Q: The target is cyclic pyranopterin monophosphate synthase from Campylobacter jejuni.

Target sequence: MKLSHLDEKNHPKMVDVSDKNITSRIATASGMIYMSQEAFDVIKNNTAKKGPVLQTAIIAAIMGAKKTSEIIPMCHPLMLSKVETNIVEFVKECAFKLIVTVKCEGKTGVEMEALSGVSIGLLTIYDMIKAIDKSMRITDIVLESKEGGKSGKFVRS

Starting minibinder: QKIYKFGGVDLTELQKEIEKVKTEKEFAKYYAKLLEALIDLLNSDDEEVGEFAEETIEVMGELKAGELTVEEMKAVIKRLVKEINQ

Computed backbone of the complex, before any changes:
Amino acid sequence: MKLSHLDEKNHPKMVDVSDKNITSRIATASGMIYMSQEAFDVIKNNTAKKGPVLQTAIIAAIMGAKKTSEIIPMCHPLMLSKVETNIVEFVKECAFKLIVTVKCEGKTGVEMEALSGVSIGLLTIYDMIKAIDKSMRITDIVLESKEGGKSGKFVRS
Amino acid sequence: QKIYKFGGVDLTELQKEIEKVKTEKEFAKYYAKLLEALIDLLNSDDEEVGEFAEETIEVMGELKAGELTVEEMKAVIKRLVKEINQ
């Protein structure tokens, strides 16, 4: 493939893929944290000494998604248009599921930003509760879906 | 199963509410509401707003780590919320 042409303003069209592949990119990731009944109740009742656990975890997830390129070496900086978060509680399992959806207008997918947001959010839950339960388990950090890229839509089955 | 979706807290109302906070329990509730309000600011299109939200969160974390009285923490929070709402 060769550089083929410039427009009237001398912009290199073939080499400048930034103008041709800017699309709406969206990715959703999730992960689980399992804990003791005591830790679970402290989170549900908002009685943790370090402060409000779930709200702090969501903040960390948003910040983690936005700062992914600072930690993941092959990711470049992106301007994220939205980071949505949901937390689902699982009473029987004494667990929470953190769900992070990231949207961007850009040239690369945002699956690493969604995964990083989940990871940092769950680590924040661990950090805030570890005095009560050092045996918590973070598991099942997965990509749930992505779309907007050339490879098409992915949905975990 | 309960789904938690945080955000949508009105910063103008929080600025009014801080004056009524007197106990540690009331401050803890206010602190949580302020974090929820900052979630929306972290998603702002305005980069300066997002950066200010991050700085505010850092200060709030330092307040929780310290051994300040409720009144000392209120004084800091009142200034931060006023700056956000200007």
């Amino acid at each position: 493939m060769k550089l083929s042409h410039l427009d009237e303003k001398n912009h290199p069209k073939m080499v400048d893929v930034s103008d041709k592949n800017i699309t709406s990119r969206i990715a959703t990731a999730s992960g689980m944290i399992y804990m003791s009944q005591e830790a679970f109740d402290v989170i549900k009742n908002n009685t943790a000494k370090k402060g409000p656990v779930l709200q702090t975890a969501i903040i960390a997830a948003i910040m983690g998604a936005k700062k992914t390129s600072e930690i993941i070496p092959m990711c470049h900086p992106l301007m994220l248009s939205k980071v949505e978060t949901n937390i689902v509680e699982f009473v029987k399992e004494c667990a929470f599921k953190l769900i992070v959806t990231v949207k961007c207008e850009g040239k690369t997918g945002v699956e690493m930003e969604a995964l990083s947001g989940v990871s940092i959010g769950l680590l924040t839950i661990y950090d805030m509760i570890k005095a009560i339960d050092k045996s918590m388990r973070i598991t099942d950090i997965v990509l749930e879906s992505k779309e907007g890229g050339k490879s098409g839509k992915f949905v975990r089955s | 199963q309960k789904i938690y979706k945080f955000g949508g807290v009105d910063l103008t109302e929080l600025q009014k509410e801080i004056e009524k906070v007197k106990t540690e329990k009331e401050f803890a509730k206010y602190y949580a509401k302020l974090l929820e309000a900052l979630i929306d600011l972290l998603n702002s299109d305005d980069e300066e707003v997002g950066e200010f939200a991050e700085e505010t969160i850092e200060v709030m974390g330092e307040l929780k780590a310290g051994e300040l009285t409720v009144e000392e923490m209120k004084a800091v929070i009142k200034r931060l919320v006023k700056e956000i709402n200007q």

A: The structures and binding effects discussed here are all model predictions, not experimental findings.

Q: The first mutant gives the binder asparagine in place of Lys2, threonine in place of Lys5, leucine in place of Ile39 and tryptophan in place of Lys64. Lys2 pairs its backbone with target Glu89, Ile39 rests on target Ile58 and Ile59, and the other two only graze the target. What happens?

A: It is predicted to bind far more weakly than the starting design. Asn2 and Leu39 keep the old partners, Thr5 stays peripheral, and Trp64 lies against target Lys50, Gly51 and Pro52. Binder Phe6 loses target Leu54, and binder Leu35 loses Pro52. The bulky tryptophan or differently branched leucine may shift the fit, though neither is isolated.

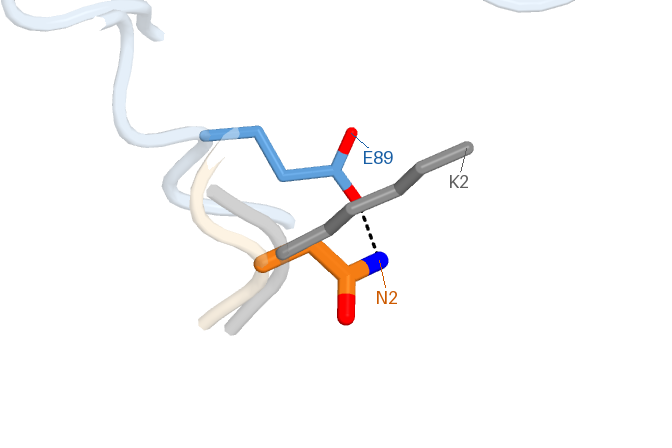
Asparagine in place of binder Lys2 beside target Glu89, with the old side chain gray, the new one orange and the target blue. The close-ups each come from a single predicted structure, whose polar contacts are dashed; the discussion ignores those that don't recur across predictions.

Q: What about lysine in place of Tyr4 and valine in place of Ile39? Tyr4 lies against target Leu54, Ile87 and Glu89, hydrogen bonding to Glu89 and pairing backbones with Ile87.

A: Predicted affinity is far lower, and the binder cannot be placed reliably. Both replacements remove nonpolar surface, which may be the cause.

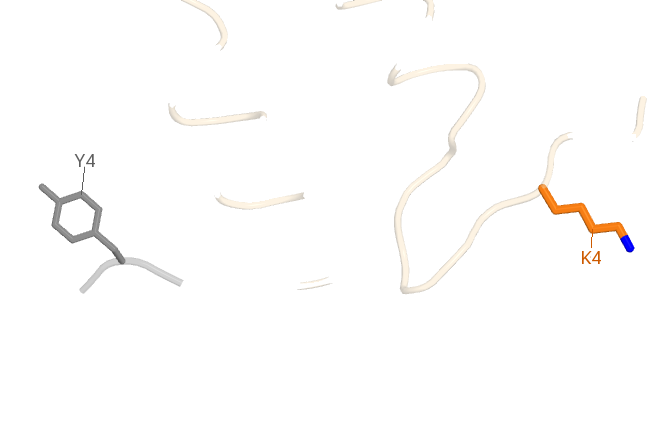
Lysine in place of binder Tyr4, with the old binder laid onto the new pose.

Q: Take asparagine in place of both Gln1 and Lys5, leucine in place of Phe52 and isoleucine in place of Leu68. Gln1 touches target Phe90, Lys5 grazes target Asn86, and the others make no lasting contact.

A: This mutant outperforms the start in silico and becomes the best design so far, with all four replacements carried forward. Asn1 touches target Glu89 as well as Phe90, while the other three contribute little or no contact. Binder Leu35 trades target Ile59 for Thr56, and binder Lys64 hydrogen bonds to the backbone of target Lys50. The binder may sit a little differently, but no single replacement can take the credit.

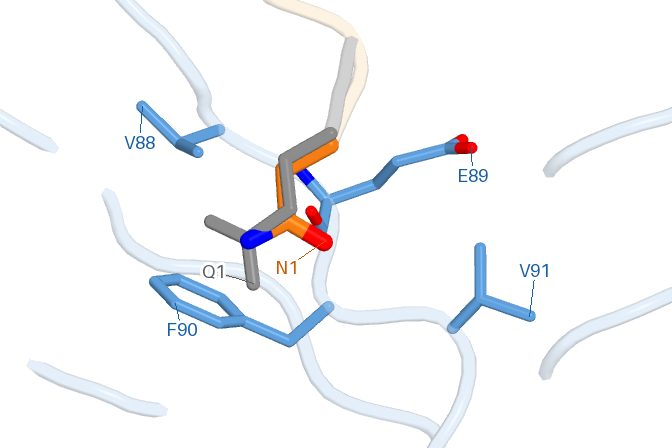
Asparagine in place of binder Gln1, near target Glu89 and Phe90.

Q: How does that design fare with glycine in place of Asn1 and leucine in place of Phe6, a loop residue nestled against target Leu54, Gln55 and Ile58?

A: Predicted affinity is about the same, so neither is kept. Gly1 only brushes the target, but Leu6 retains the ring's partners, suggesting that this patch accepts a nonaromatic hydrophobic side chain.

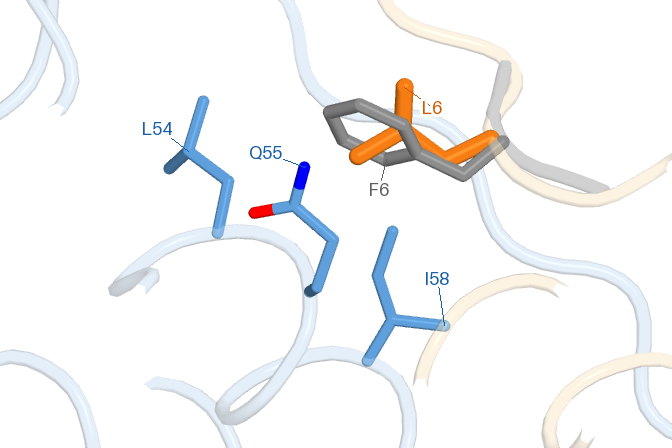
Leucine in place of binder Phe6, with target Leu54, Gln55 and Ile58.

Q: And valine in place of both Ile57 and Ile84? Ile57, in the binder's third helix, touches target Ile59 and Met63, while Ile84 is off the interface.

A: It ties in silico and is not adopted. Val57 keeps Ile59 but loses Met63, which binder Leu42 now reaches, perhaps in compensation.

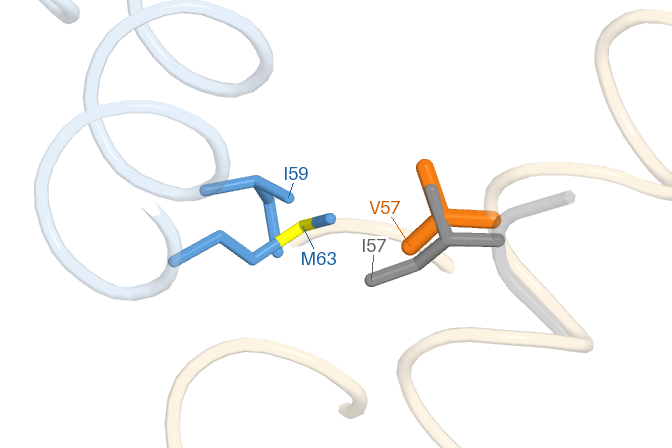
Valine in place of binder Ile57, with target Ile59 and Met63.

Q: What comes of arginine in place of Asn1 and glutamine in place of Tyr4? Both old residues lie along the target strand bearing Glu89.

A: The mutant underperforms in silico by a wide margin. Arg1 touches target Val88 and Phe90. Gln4 preserves the tyrosine's hydrogen bonds but misses target Leu54, and binder Tyr31 and Leu35 come away from target Pro52. Hydrogen bonds alone seem insufficient at position 4, although the arginine may share the blame.

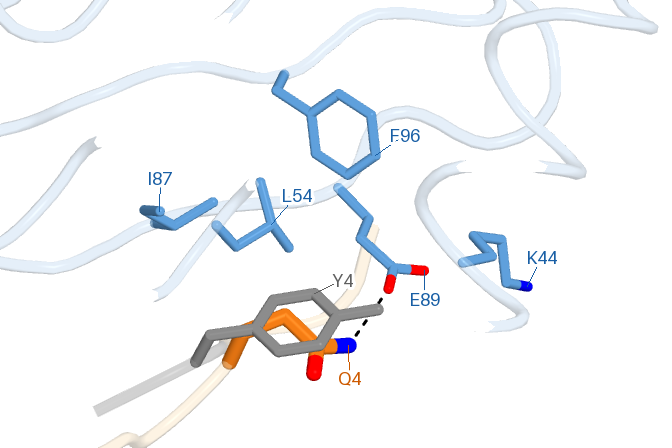
Glutamine in place of binder Tyr4, near target Leu54, Ile87 and Glu89.

Q: Suppose there is glutamine in place of Asn1 and serine in place of Lys64, which bonds to the backbone of target Lys50.

A: Predicted binding hardly changes, and the best design so far stands. Gln1 touches target Val88 and Phe90, while Ser64 has no stable partner, so the lysine's hydrogen bond looks dispensable.

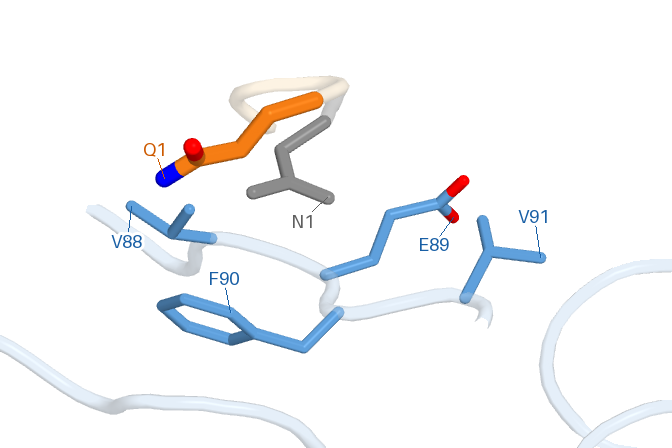
Glutamine in place of binder Asn1, along target Val88 to Val91.

Q: Next come asparagine in place of both Tyr4 and Lys64, tyrosine in place of Ile39 and aspartate in place of Leu42. Ile39 and Leu42, in the binder's second helix, together cover target Ile58, Ile59 and Ile62.

A: This mutant is predicted to bind far more weakly, with no dependable placement on the target. A charge and a large ring probably suit those isoleucines poorly, and the loss of Tyr4 may add to the cost.

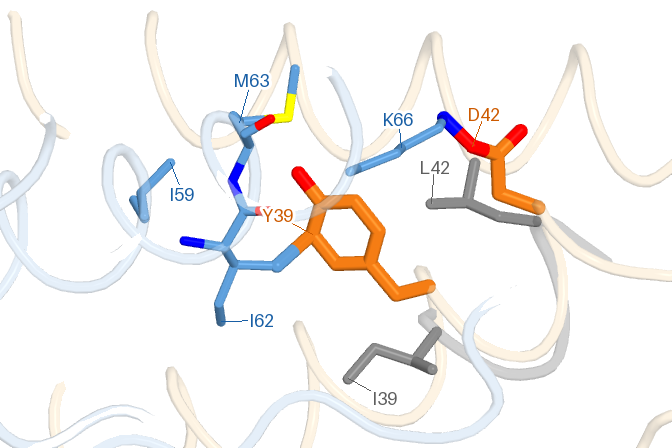
Tyrosine in place of binder Ile39 and aspartate in place of Leu42, near target Ile59, Ile62, Met63 and Lys66, with the old binder laid onto the new pose.

Q: What of histidine in place of Tyr4, against target Leu54, Ile87 and Glu89, plus valine in place of Asp45, a loop residue with no regular contact?

A: Predicted affinity is lower. His4 keeps Leu54, Ile87 and the hydrogen bonds, but no longer rests against Glu89, and Val45 finds no partner. The drop is milder than in the Gln4 mutant, so a smaller ring may partly stand in for tyrosine, though the accompanying replacements differ.

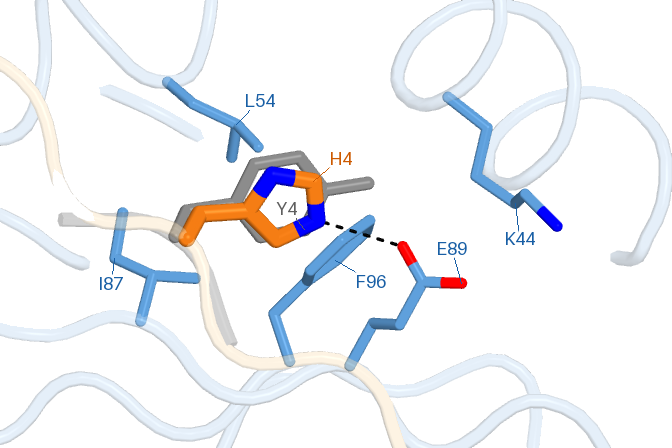
Histidine in place of binder Tyr4, near target Leu54, Ile87 and Glu89.

Q: Does it matter if the binder's third helix has leucine in place of Thr56 and alanine in place of Leu63? Neither old residue steadily touches the target.

A: It does, as the mutant underperforms in silico. The new residues stay off the target too, while binder Asn1 shifts partners and binder Ala32 loses target Pro52. The contacts offer no clear explanation, though packing within the binder may change.

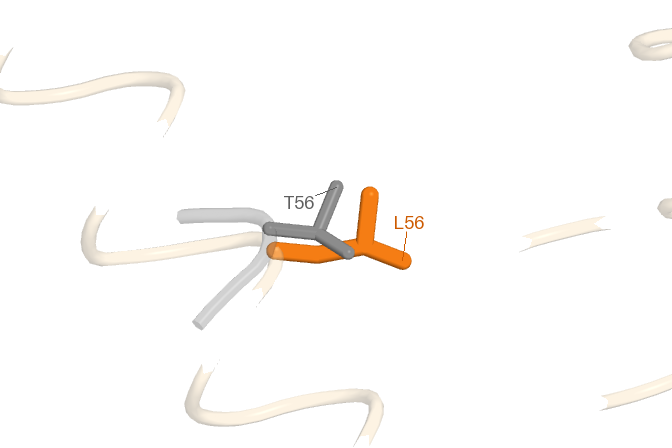
Leucine in place of binder Thr56, with no target residue close enough to draw.

Q: How about glutamate in place of Tyr31, which sits in the second helix against target Pro52, and arginine in place of Glu51, which has no target partner?

A: It is predicted to bind slightly more tightly, and both replacements join the best design so far. Glu31 still touches Pro52, and Arg51 makes no lasting contact, so the contacts leave the gain unexplained.

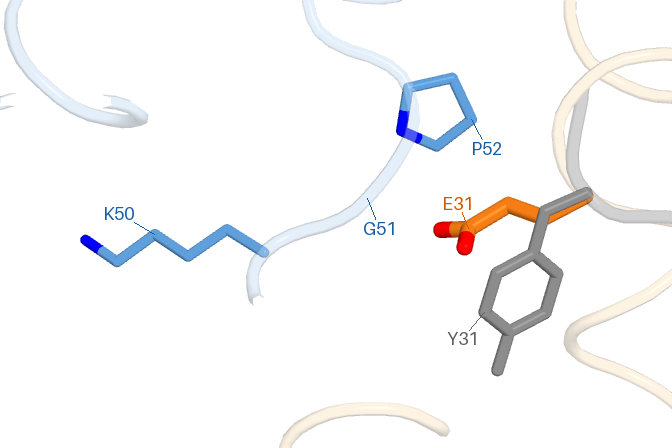
Glutamate in place of binder Tyr31, with target Lys50, Gly51 and Pro52.

Q: Now consider methionine in place of Asn1, tyrosine in place of Asn5, tryptophan in place of Leu42 and phenylalanine in place of Ile57. On the target, Asn1 touches Phe90, Asn5 grazes Thr85 and Asn86, Leu42 covers Ile59 and Ile62, and Ile57 meets Ile59 and Met63.

A: Predicted affinity is much lower. All four new residues touch the target, with Trp42 extending to its Met63 and Phe57 to its Thr56. However, target Lys66 loses both its hydrogen bond to the backbone at position 42 and its salt bridge to binder Glu54. The larger rings may prop the helices apart.

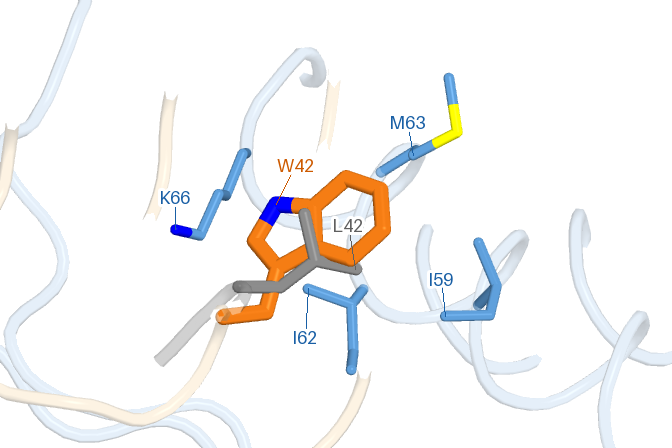
Tryptophan in place of binder Leu42, with target Ile59, Ile62, Met63 and Lys66.

Q: And tryptophan in place of Asn5, with tyrosine in place of Leu38, which just brushes target Ile59?

A: The mutant performs about equally in silico and is set aside. Trp5 lies on target Asn86, and Tyr38 still only skims Ile59. Extra contact at the rim apparently adds little.

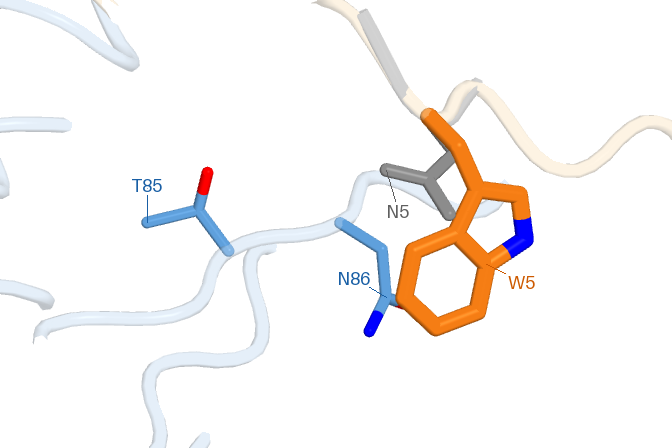
Tryptophan in place of binder Asn5, with target Thr85 and Asn86.

Q: What follows from histidine in place of Asn1 and tyrosine in place of Lys2, the residues beside target Phe90 and Glu89?

A: Predicted affinity stays level, and neither is retained. His1 adds a hydrogen bond to the backbone of Glu89, and Tyr2 keeps the backbone pairing with it. That pairing needs no particular side chain, which may explain the tolerance.

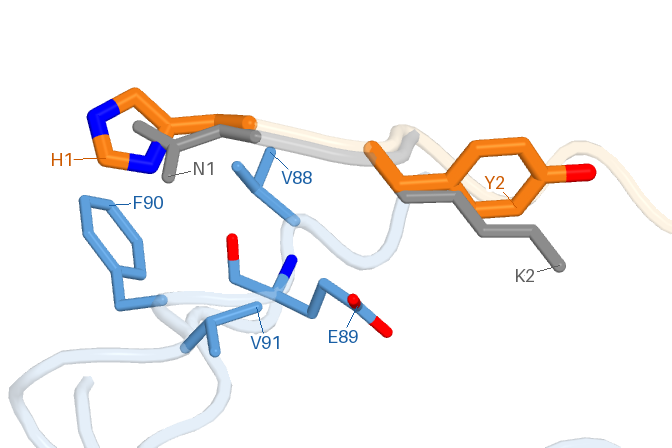
Histidine in place of binder Asn1 and tyrosine in place of Lys2, along target Val88 to Val91.

Q: What about glutamine in place of Asn1, by target Phe90, and lysine in place of Asn5, by target Thr85 and Asn86?

A: It is predicted to bind about as tightly, so nothing is carried forward. Gln1 touches target Val88 and Phe90, and Lys5 remains marginal. Both are the starting residues, which hints that the earlier gain owes something to binder Leu52 or Ile68, although the background has since changed.

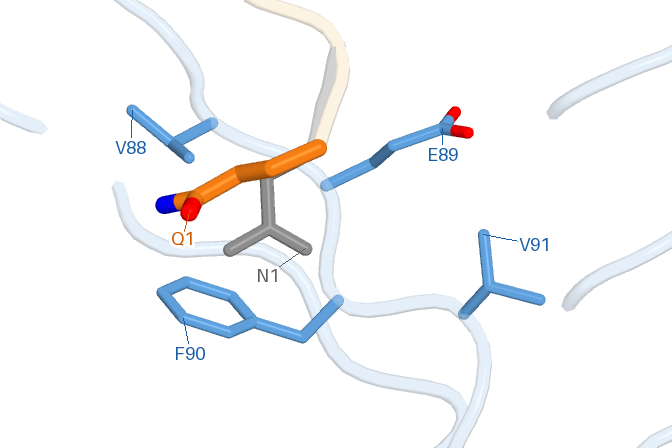
Glutamine in place of binder Asn1, near target Val88 and Phe90.

Q: And the same glutamine in place of Asn1, with valine in place of Lys64, the partner of target Lys50?

A: This is a draw in silico, leaving the best design so far unchanged. Gln1 touches target Val88, and Val64 makes no stable contact. As with serine, the bond to Lys50 seems expendable.

Q: What if the binder instead has methionine in place of Asn1, asparagine in place of Tyr4, threonine in place of Asn5 and tryptophan in place of Ile39? The first three line the target's strand, and Ile39 sits on its Ile58 and Ile59.

A: That mutant, which precedes the Val64 one in the series, underperforms the same best design so far heavily in silico. Met1 touches target Val88 and Phe90, and Thr5 grazes target Asn86. Asn4 hydrogen bonds to target Ile87 and Glu89 but misses Leu54. Trp39 extends to target Glu84 and Thr85, while binder Leu35 and Leu42 lose some of their partners. A missing ring at one site and crowding at the other are plausible causes.

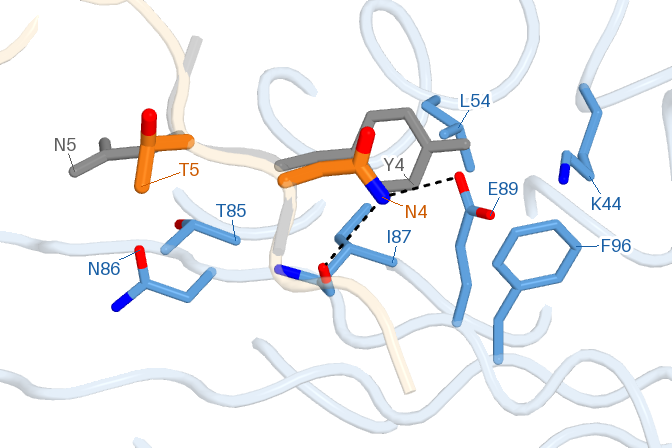
Asparagine in place of binder Tyr4 and threonine in place of Asn5, near target Leu54, Asn86, Ile87 and Glu89.

Q: In the mutant with glutamine in place of Asn1 and valine in place of Lys64, does anything else move?

A: Binder Asn5 gains a hydrogen bond to target Asn86, and binder Leu35 loses target Thr56. With predicted affinity level, these shifts appear to be minor or to cancel.

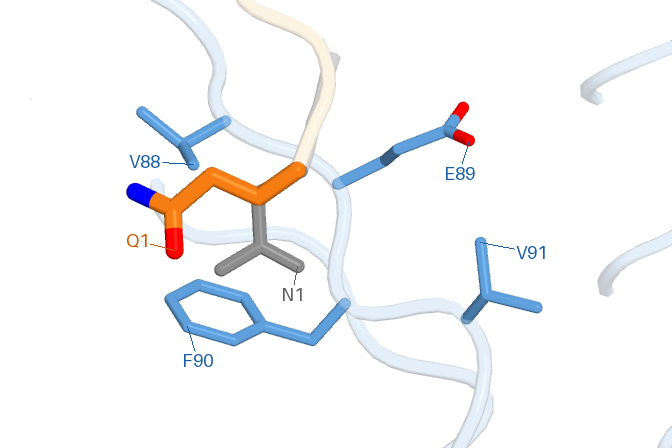
Glutamine in place of binder Asn1, beside target Val88 to Val91.

Q: How does valine in place of Ile57, against target Ile59 and Met63, fare alongside alanine in place of binder Val59, which is off the interface?

A: Predicted affinity is slightly higher, making this the best design so far. Val57 keeps both partners, and Ala59 has none. The earlier Val57 mutant is a tie, so the alanine or the changed background may matter, but the contacts do not say.

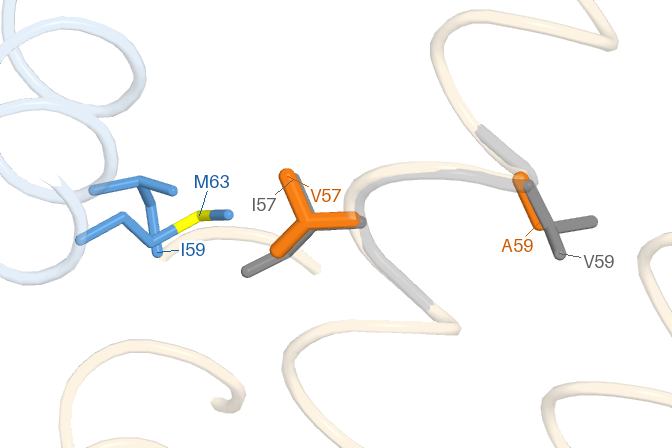
Valine in place of binder Ile57 and alanine in place of Val59, with target Ile59 and Met63.

Q: What about isoleucine in place of both Val9 and Met73, alanine in place of Gly61 and lysine in place of Glu83? None of these binder residues consistently touches the target.

A: The mutant is predicted to bind slightly more weakly. The new residues also stay off the target, and binder Leu35 loses target Pro52, possibly through a small shift within the binder.

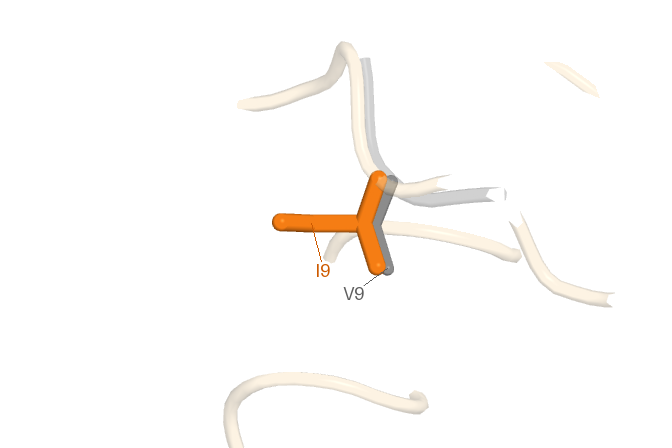
Isoleucine in place of binder Val9, with no target residue close enough to draw.

Q: Which design ranks highest overall?

A: It is this one: NKIYNFGGVDLTELQKEIEKVKTEKEFAKYEAKLLEALIDLLNSDDEEVGRLAEETVEAMGELKAGEITVEEMKAVIKRLVKEINQ

It differs from the start in carrying Asn1, Asn5, Glu31, Arg51, Leu52, Val57, Ala59 and Ile68. It is predicted to bind far more tightly, with a confidently modelled interface.

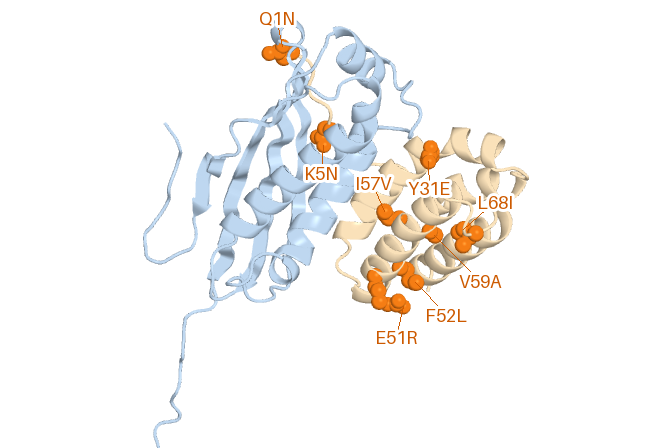
The final complex, with the target pale blue, the binder pale orange and the side chains that differ from the start as orange spheres.

Q: What does this target want from a binder?

A: The predictions favor two anchoring regions. In one, binder positions 2 and 4 pair their backbones with the target strand at Glu89 and Ile87. Tyrosine is preferred at 4, apparently because it both reaches target Leu54 and lies against Glu89 while bonding to it. Phenylalanine or leucine serves at 6.

In the other, medium-sized aliphatic side chains cover the target from Pro52 along the helix to Met63. These are binder Leu35, Ile39, Leu42 and valine or isoleucine at 57. At the border, binder Glu54 forms salt bridges with target Lys66 and Lys67, and binder Asn43 bonds to the backbone of target Val83.

Binder positions 1, 2, 5 and 64 tolerate some variation, and added contact is no guarantee of higher predicted affinity. The predictions argue against giving up Tyr4, reshaping Ile39, putting a negative charge at 42, or placing large rings at 42 and 57, though each warning rests on mutants with several replacements.